# Nanobody mutants against actinodefensin-associated protein B

A lone tryptophan, the only one in the target sequence, sits in a loop at the site considered here. The target is actinodefensin-associated protein B from Actinomycetes, possibly just one domain of it, and the binder is a nanobody (VHH). All structures are modelled, and every verdict on binding is a prediction drawn from them rather than a measurement.

Target sequence: MTGGPVSRPAGSPLRLAPHVTYTSLPHGGGVLVNGVTLEVAECGEYHSRIIDRLLVRGMPDPQDIPAARAVCEELIHGGWLTVSLPDL

Starting nanobody: QVQLVETGGGLVQAGGSLRLSCAASGNILRGFTLGWYRQAPGKQRELVAAINIFGEIKYADSVQGRFTISRDNAKNAVYLQMNSLTPEDTAVYFCNALRRILFGSGGVDDYWGQGTQVTVSS

Predicted structure:
């Protein structure tokens, strides 16, 4: 190990971070809630669809749209998503 | 623009009760996490109670069991029922409304009232 964070391969499973819930809104968009802090964050329909895709397909690959990588990075950095370990 | 106005503060004897109200003018608080904060002289502002858009509630340990936060989205208001008051509850109480919108031209809508004084005498 070189001592830095381990890069995850494309398609690695993503999950909501601990205590985080995600709710799709009936008029489009979504809401993320931290059950410990009660922090609420919402997004529009475009980004909600990207979140849905990330939760189904995992880490975006280089052929995915650039927005998918940006959304993934922001949500991981903000503590909303976390990368699941490879299959055990 | 959201303006928050607190009412219901005042002077009360220890063991007494007060009910704070906070109303928004010109806007709807339905999409916001609502909270009550307080600041005593020489101290940092601290969270007292918060209620999110799903009705999930958090209280500071020092007020648990004595204070009750509630929201009325139809009236565009949030309330704090304060029972069994002690002099340590003396502070200016502030209403807060918070909504975070991610991505695009998103940001944080973070509104505060001007505060209402609560003074609890021995």
């Amino acid at each position: 190990m070189t001592g830095g964070p381990v890069s995850r391969p494309a398609g690695s499973p993503l999950r909501l971070a601990p205590h985080v819930t995600y709710t799709s809104l009936p008029h489009g968009g979504g809401v993320l809630v931290n059950g410990v802090t009660l922090e609420v964050a919402e997004c529009g329909e475009y980004h909600s669809r990207i979140i849905d895709r990330l939760l189904v397909r995992g880490m975006p690959d280089p052929q995915d749209i650039p927005a998918a990588r940006a959304v993934c990075e922001e949500l991981i950095h903000g503590g909303w998503l976390t990368v699941s370990l490879p299959d055990l | 623009q959201v303006q928050l106005v607190e009412t219901g503060g005042g002077l009360v004897q220890a063991g007494g009760s007060l009910r704070l109200s906070c109303a928004a003018s010109g806007n709807i608080l339905r999409g916001f996490t609502l909270g009550w904060y307080r600041q005593a002289p020489g101290k940092q502002r601290e969270l007292v109670a918060a209620i999110n858009i799903f009705g999930e509630i958090k209280y500071a340990d020092s007020v648990q069991g004595r204070f009750t936060i509630s929201r009325d989205n139809a009236k565009n208001a949030v309330y704090l029922q304060m029972n069994s008051l002690t002099p340590e509850d003396t502070a200016v109480y502030f209403c807060n409304a918070l909504r975070r919108i991610l991505f695009g031209s998103g940001g944080v809508d973070d509104y505060w009232g001007q505060g209402t004084q609560v003074t609890v005498s021995s």

Numbering runs sequentially along each chain and follows no antibody scheme. Besides the target's Trp80, the site includes strand residues such as Val33, Leu38 and Val40 to Cys43, and the helical His47, Val71, Glu74 and Leu75.

All mutations are in the binder. Each mutant is built on and compared with the template, the best design so far. The starting nanobody has no reliable placement on the target.

## 1. p.Arg100Phe

For p.Arg100Phe, in CDR3, we'd expect weaker binding than the template's. An aromatic ring replaces a flexible, positively charged side chain. Neither design docks convincingly, so contacts cannot explain the difference, and Arg100 stays.

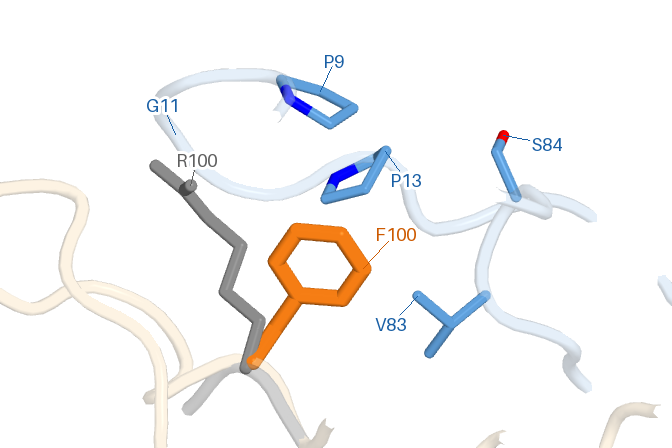
p.Arg100Phe near target Pro9, Pro13 and Val83, with the template overlaid on the mutant's pose, the old side chain gray, the new one orange and target residues blue. The close-ups each come from a single predicted structure, whose polar contacts are dashed; the text counts only contacts that most of the models share.

## 2. p.Arg100Tyr and p.Phe103Leu

With p.Arg100Tyr and p.Phe103Leu together, predicted binding deteriorates. CDR3 trades a charge for a ring at one position and a ring for a smaller aliphatic group at the other. The pose remains uncertain and the two effects cannot be separated. Neither mutation is kept.

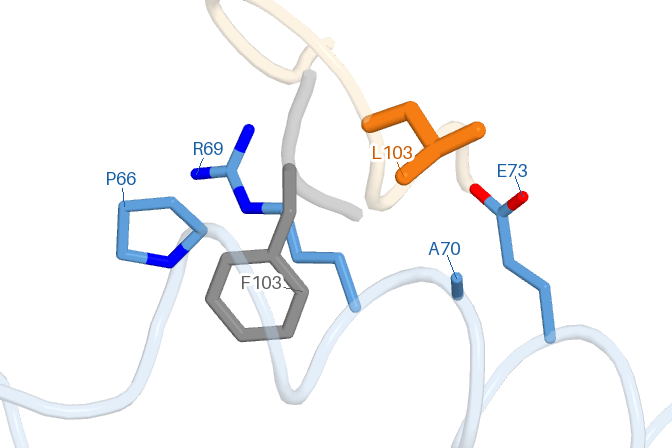
p.Phe103Leu near target Pro66, Arg69, Ala70 and Glu73, with the template overlaid on the mutant's pose.

## 3. p.Phe32Tyr

In this model, p.Phe32Tyr appears to leave the binder better at binding the target. The complex now has a credible pose, yet Tyr32, in CDR1, makes no consistent contact with the target. Its added hydroxyl may influence how the binder's loops sit, though the contacts do not show this. The mutant becomes the template.

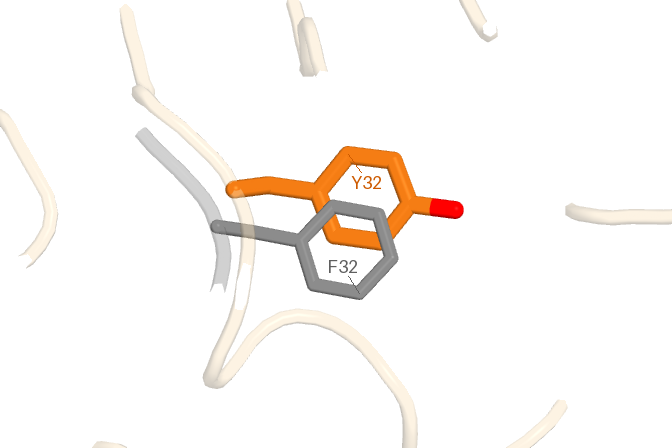
p.Phe32Tyr, with no target residue near enough to draw.

## 4. p.Phe103Glu

The p.Phe103Glu mutation is expected to weaken the complex greatly. In the template, Phe103 rests against target Cys43, His47, Val71, Glu74 and Leu75, where a strand meets helices. With glutamate, the pose becomes unreliable. A carboxylate is probably a poor substitute for the ring in this largely nonpolar pocket, especially beside Glu74. Phe103 stays.

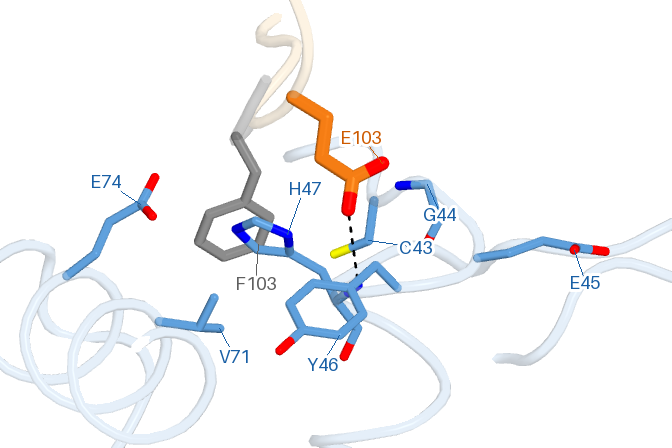
p.Phe103Glu among target Cys43, His47, Val71 and Glu74.

## 5. p.Gly31Pro and p.Arg100Trp

For the mutant carrying p.Gly31Pro and p.Arg100Trp, we'd expect weaker binding. In the template, CDR1's Gly31 only grazes target Glu42. Arg100 forms a salt bridge with target Glu39, lies against Ala41 and hydrogen-bonds backbone to backbone with Glu42.

The mutant has no dependable pose. Tryptophan cannot form the salt bridge and proline restricts the backbone, so either could be responsible. Both are dropped.

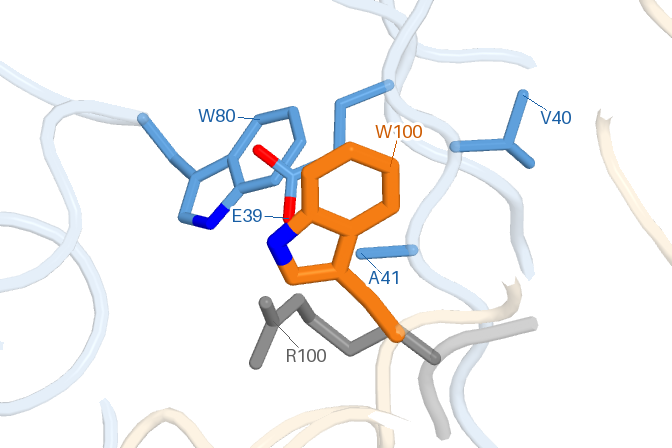
p.Arg100Trp near target Glu39, Val40, Ala41 and Trp80, with the mutant overlaid on the template's pose.

## 6. p.Phe103His

With p.Phe103His, predicted binding deteriorates sharply, and the model no longer settles on a placement. Histidine retains a flat ring but is smaller and more polar. The pocket around target Val71 and Leu75 seems to need hydrophobic bulk as well as ring shape. The template is unchanged.

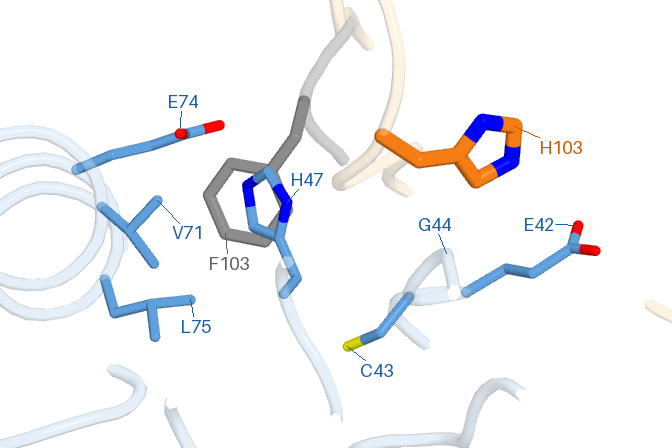
p.Phe103His among target Cys43, His47, Val71, Glu74 and Leu75.

## 7. p.Leu98Ala

In this model, p.Leu98Ala appears to make the nanobody a poorer binder. Leu98 merely brushes target Glu39, yet the alanine mutant loses its defined pose. So light a contact hardly explains this, and the leucine may instead support the base of CDR3. It is retained.

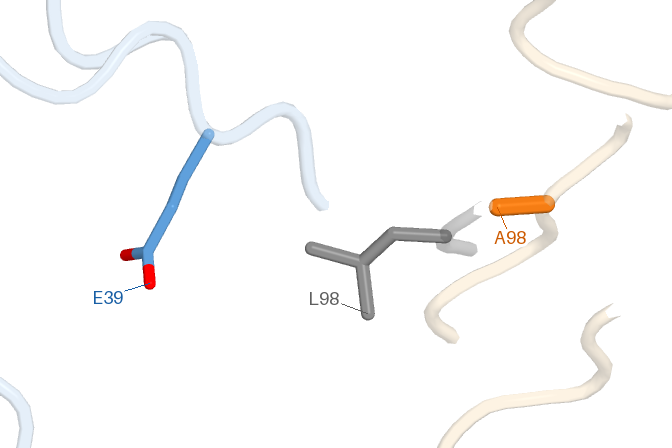
p.Leu98Ala beside target Glu39.

## 8. p.Leu102Met and p.Phe103Met

Together, p.Leu102Met and p.Phe103Met are expected to weaken the complex greatly. In the template, Leu102 leans on target Ala41 and shares a backbone hydrogen bond with Glu42, while Phe103 occupies the neighboring pocket. With flexible methionines at both positions, no trustworthy pose remains. This mutant alone cannot tell which change matters, and neither is kept.

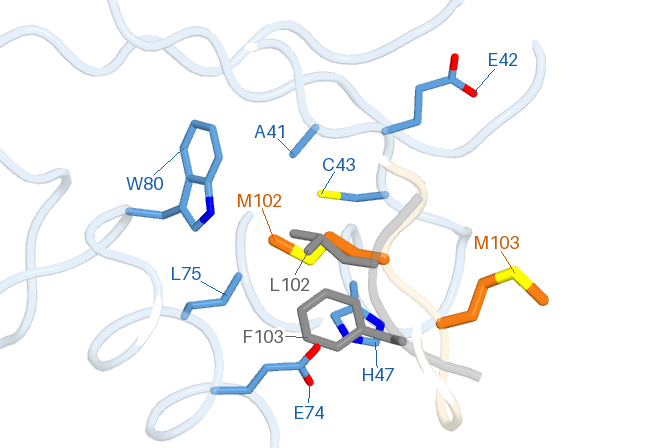
p.Leu102Met and p.Phe103Met near target Ala41, Glu42, Cys43, His47, Leu75 and Trp80.

## 9. p.Glu56Met

For p.Glu56Met, we'd expect stronger binding than the template's. In CDR2, Glu56 makes only glancing contact with target Val33 and Leu38, whereas Met56 settles against Gly35 and Leu38. An uncharged, pliable side chain likely suits this hydrophobic patch better than a carboxylate does. Met56 is carried forward.

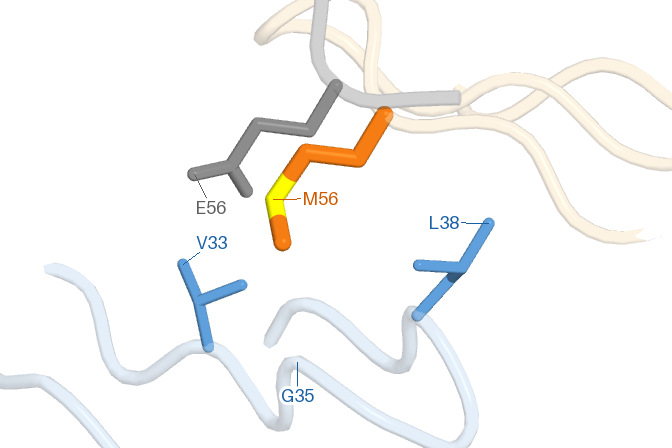
p.Glu56Met beside target Val33, Gly35 and Leu38.

## 10. p.Leu102Val

With p.Leu102Val, predicted binding falls steeply. Leucine's contact with target Ala41 and its backbone bond to Glu42 give way to an uncertain pose. Valine is also hydrophobic, but it is shorter and branches next to the backbone, which may limit its reach or crowd the pairing with the target strand. Leu102 stays.

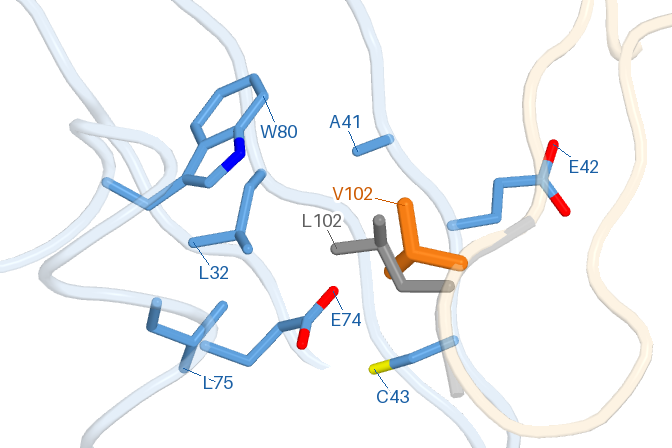
p.Leu102Val near target Leu32, Ala41, Glu42, Leu75 and Trp80.

## 11. p.Gly31Leu and p.Ile53Arg

In this model, p.Gly31Leu and p.Ile53Arg together appear to make a better binder. Leu31 skims target Glu42, just as the glycine does. In CDR2, Ile53 has only a marginal contact with target Val40, while Arg53 forms a salt bridge with Glu42. The new charge pair is a plausible explanation, but neither mutation is tested alone. Both enter the template.

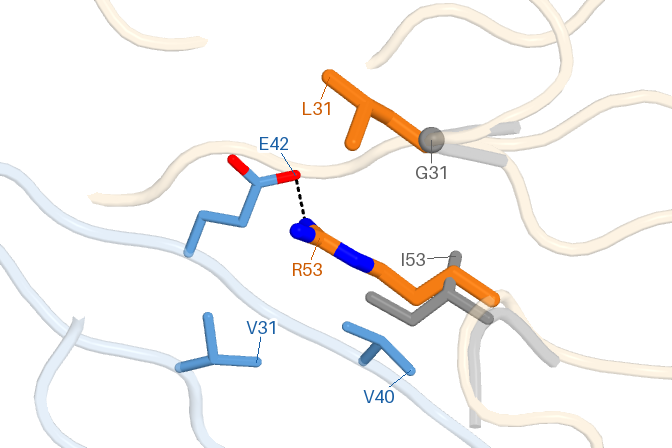
p.Ile53Arg and p.Gly31Leu near target Val31, Val40 and Glu42.

## 12. p.Lys58Arg

The p.Lys58Arg mutation is expected to leave the strength of the complex about the same. Both side chains lie against target Leu38 from this CDR2 position. Each has a long aliphatic stem and a positive tip, which probably makes them interchangeable here. The template keeps Lys58.

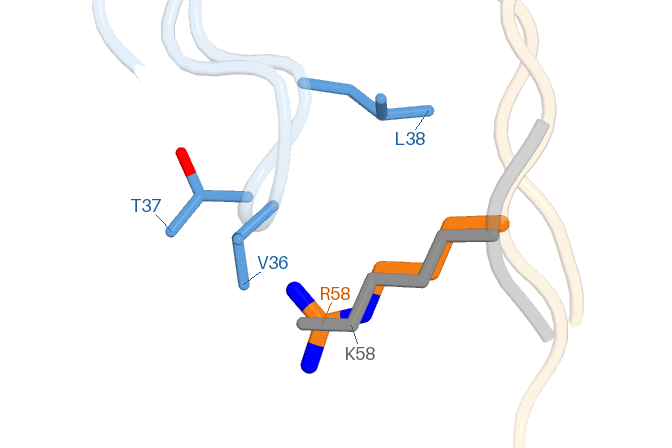
p.Lys58Arg beside target Val36, Thr37 and Leu38.

## 13. p.Lys58Val

For p.Lys58Val, we'd expect weaker binding. Valine still meets target Leu38, but the binder's Met56 loses its contact with target Gly35. The length or charge shared by lysine and arginine may help seat this part of CDR2. The mutation is dropped.

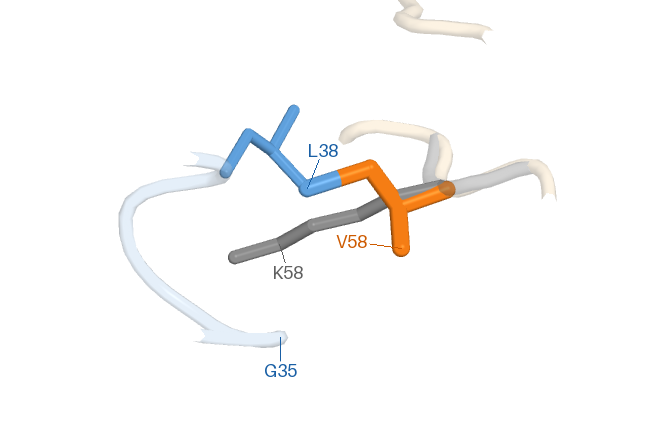
p.Lys58Val near target Gly35 and Leu38, with the template overlaid on the mutant's pose.

## 14. p.Leu102Met

With p.Leu102Met alone, predicted binding is essentially unchanged. Methionine preserves the contact with target Ala41 and the backbone bond to Glu42, and also reaches Glu74, Leu75 and Trp80. The wider contact brings no clear gain, perhaps because a flexible side chain costs more to hold still. Leu102 remains.

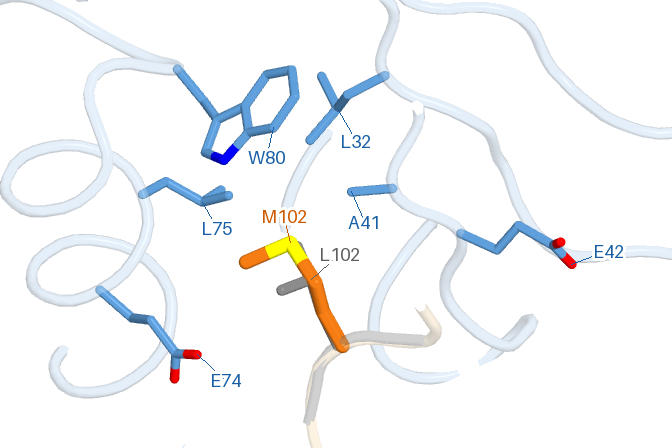
p.Leu102Met among target Ala41, Glu42, Glu74, Leu75 and Trp80.

## 15. p.Phe103Met

In this model, p.Phe103Met appears to leave the nanobody worse at binding. Methionine still touches target His47, Val71 and Glu74 but loses Cys43 and Leu75, suggesting that it fills the pocket less completely than the ring. This points to position 103 as the likelier liability in mutant 8, although the template has since changed. Phe103 stays.

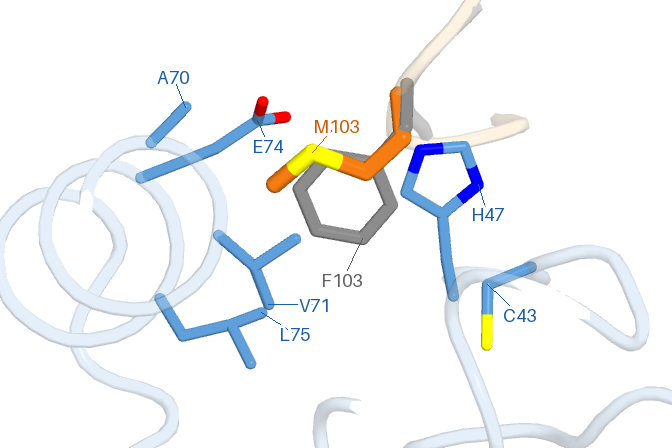
p.Phe103Met among target Cys43, His47, Val71, Glu74 and Leu75.

## 16. p.Gly104Glu

The p.Gly104Glu mutation is expected to strengthen the complex. Gly104, in CDR3, lightly touches target His47, while Glu104 has no persistent target contact, so the contacts do not account for the gain. Replacing glycine may stiffen the loop next to Phe103. This mutant becomes the template.

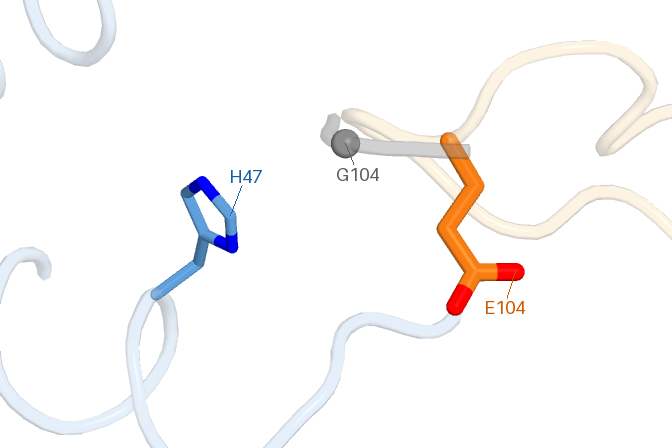
p.Gly104Glu near target His47.

## 17. p.Leu102Gln

For p.Leu102Gln, we'd expect weaker binding than the template's. Glutamine keeps the contact with target Ala41 and the backbone bond to Glu42, and adds a hydrogen bond to Glu74. That bond may not repay the cost of taking an amide out of water into mostly nonpolar surroundings, where leucine and methionine both fit. The mutation is not kept.

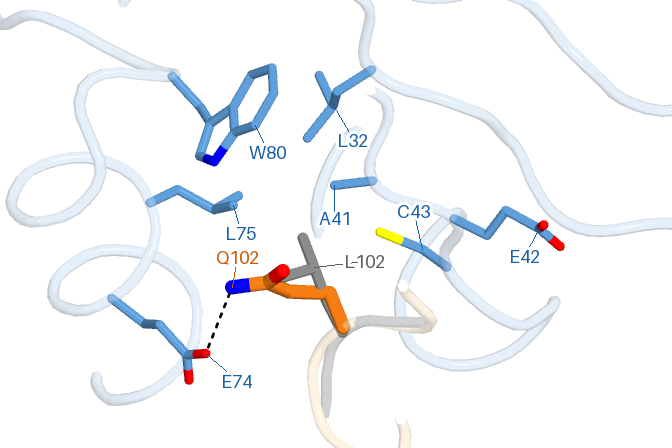
p.Leu102Gln among target Ala41, Glu42, Glu74, Leu75 and Trp80.

## 18. p.Asp109Tyr

With p.Asp109Tyr, predicted binding holds roughly level. Neither residue engages the target consistently from this late CDR3 position, which may be why exchanging an acid for an aromatic ring matters little. Asp109 stays.

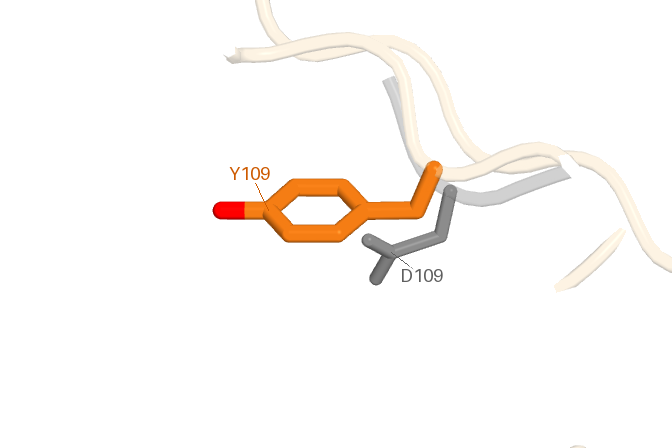
p.Asp109Tyr, with no target residue close enough to show.

## 19. p.Leu29Ile

In this model, p.Leu29Ile appears to leave the nanobody no better or worse at binding. The CDR1 swap preserves size and hydrophobicity, and neither side chain has a lasting target contact. The template keeps Leu29.

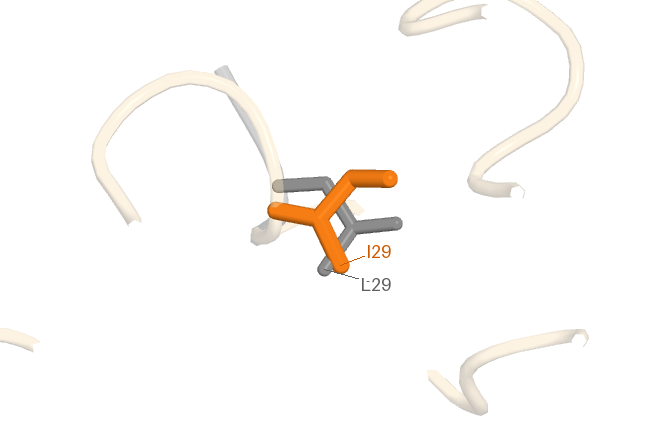
p.Leu29Ile, with no target residue within drawing range.

## The resulting design

Mutant 16 is the best design overall, carrying p.Gly31Leu, p.Phe32Tyr, p.Ile53Arg, p.Glu56Met and p.Gly104Glu. It is predicted to bind far better than the starting nanobody, though confidence in its modelled interface is only moderate.

Final nanobody: QVQLVETGGGLVQAGGSLRLSCAASGNILRLYTLGWYRQAPGKQRELVAAINRFGMIKYADSVQGRFTISRDNAKNAVYLQMNSLTPEDTAVYFCNALRRILFESGGVDDYWGQGTQVTVSS

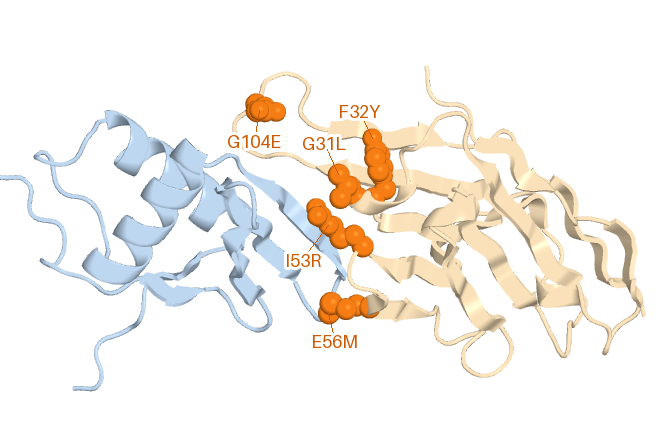
The final complex, with the target pale blue, the binder pale orange and the side chains that differ from the start as orange spheres.

## What this target wants from a binder

The predictions favor a CDR3 that pairs with the target strand at Glu42, through the backbones of binder Arg100 and Leu102, and places Phe103 among target Cys43, His47, Val71, Glu74 and Leu75. Position 103 does best with a large hydrophobic ring, and position 102 with leucine or methionine.

Target Glu42 also draws positive charge, forming salt bridges with binder Arg53 and Arg99 while Ile101 rests against it. CDR2 covers the hydrophobic strand surface: binder Asn52 lies on target Val40, Phe54 on Val31 and Val33, and Met56 on Val33, Gly35 and Leu38. The models prefer methionine to glutamate at 56, and a long lysine or arginine at 58, against target Leu38. They also favor binder Tyr32 and Glu104, although neither holds the target directly.

The predictions argue against glutamate, histidine or methionine at binder position 103, valine or glutamine at 102, valine at 58 and alanine at 98. Aromatic replacements for Arg100 also look unpromising, though only phenylalanine is tested alone, and without a reliable pose.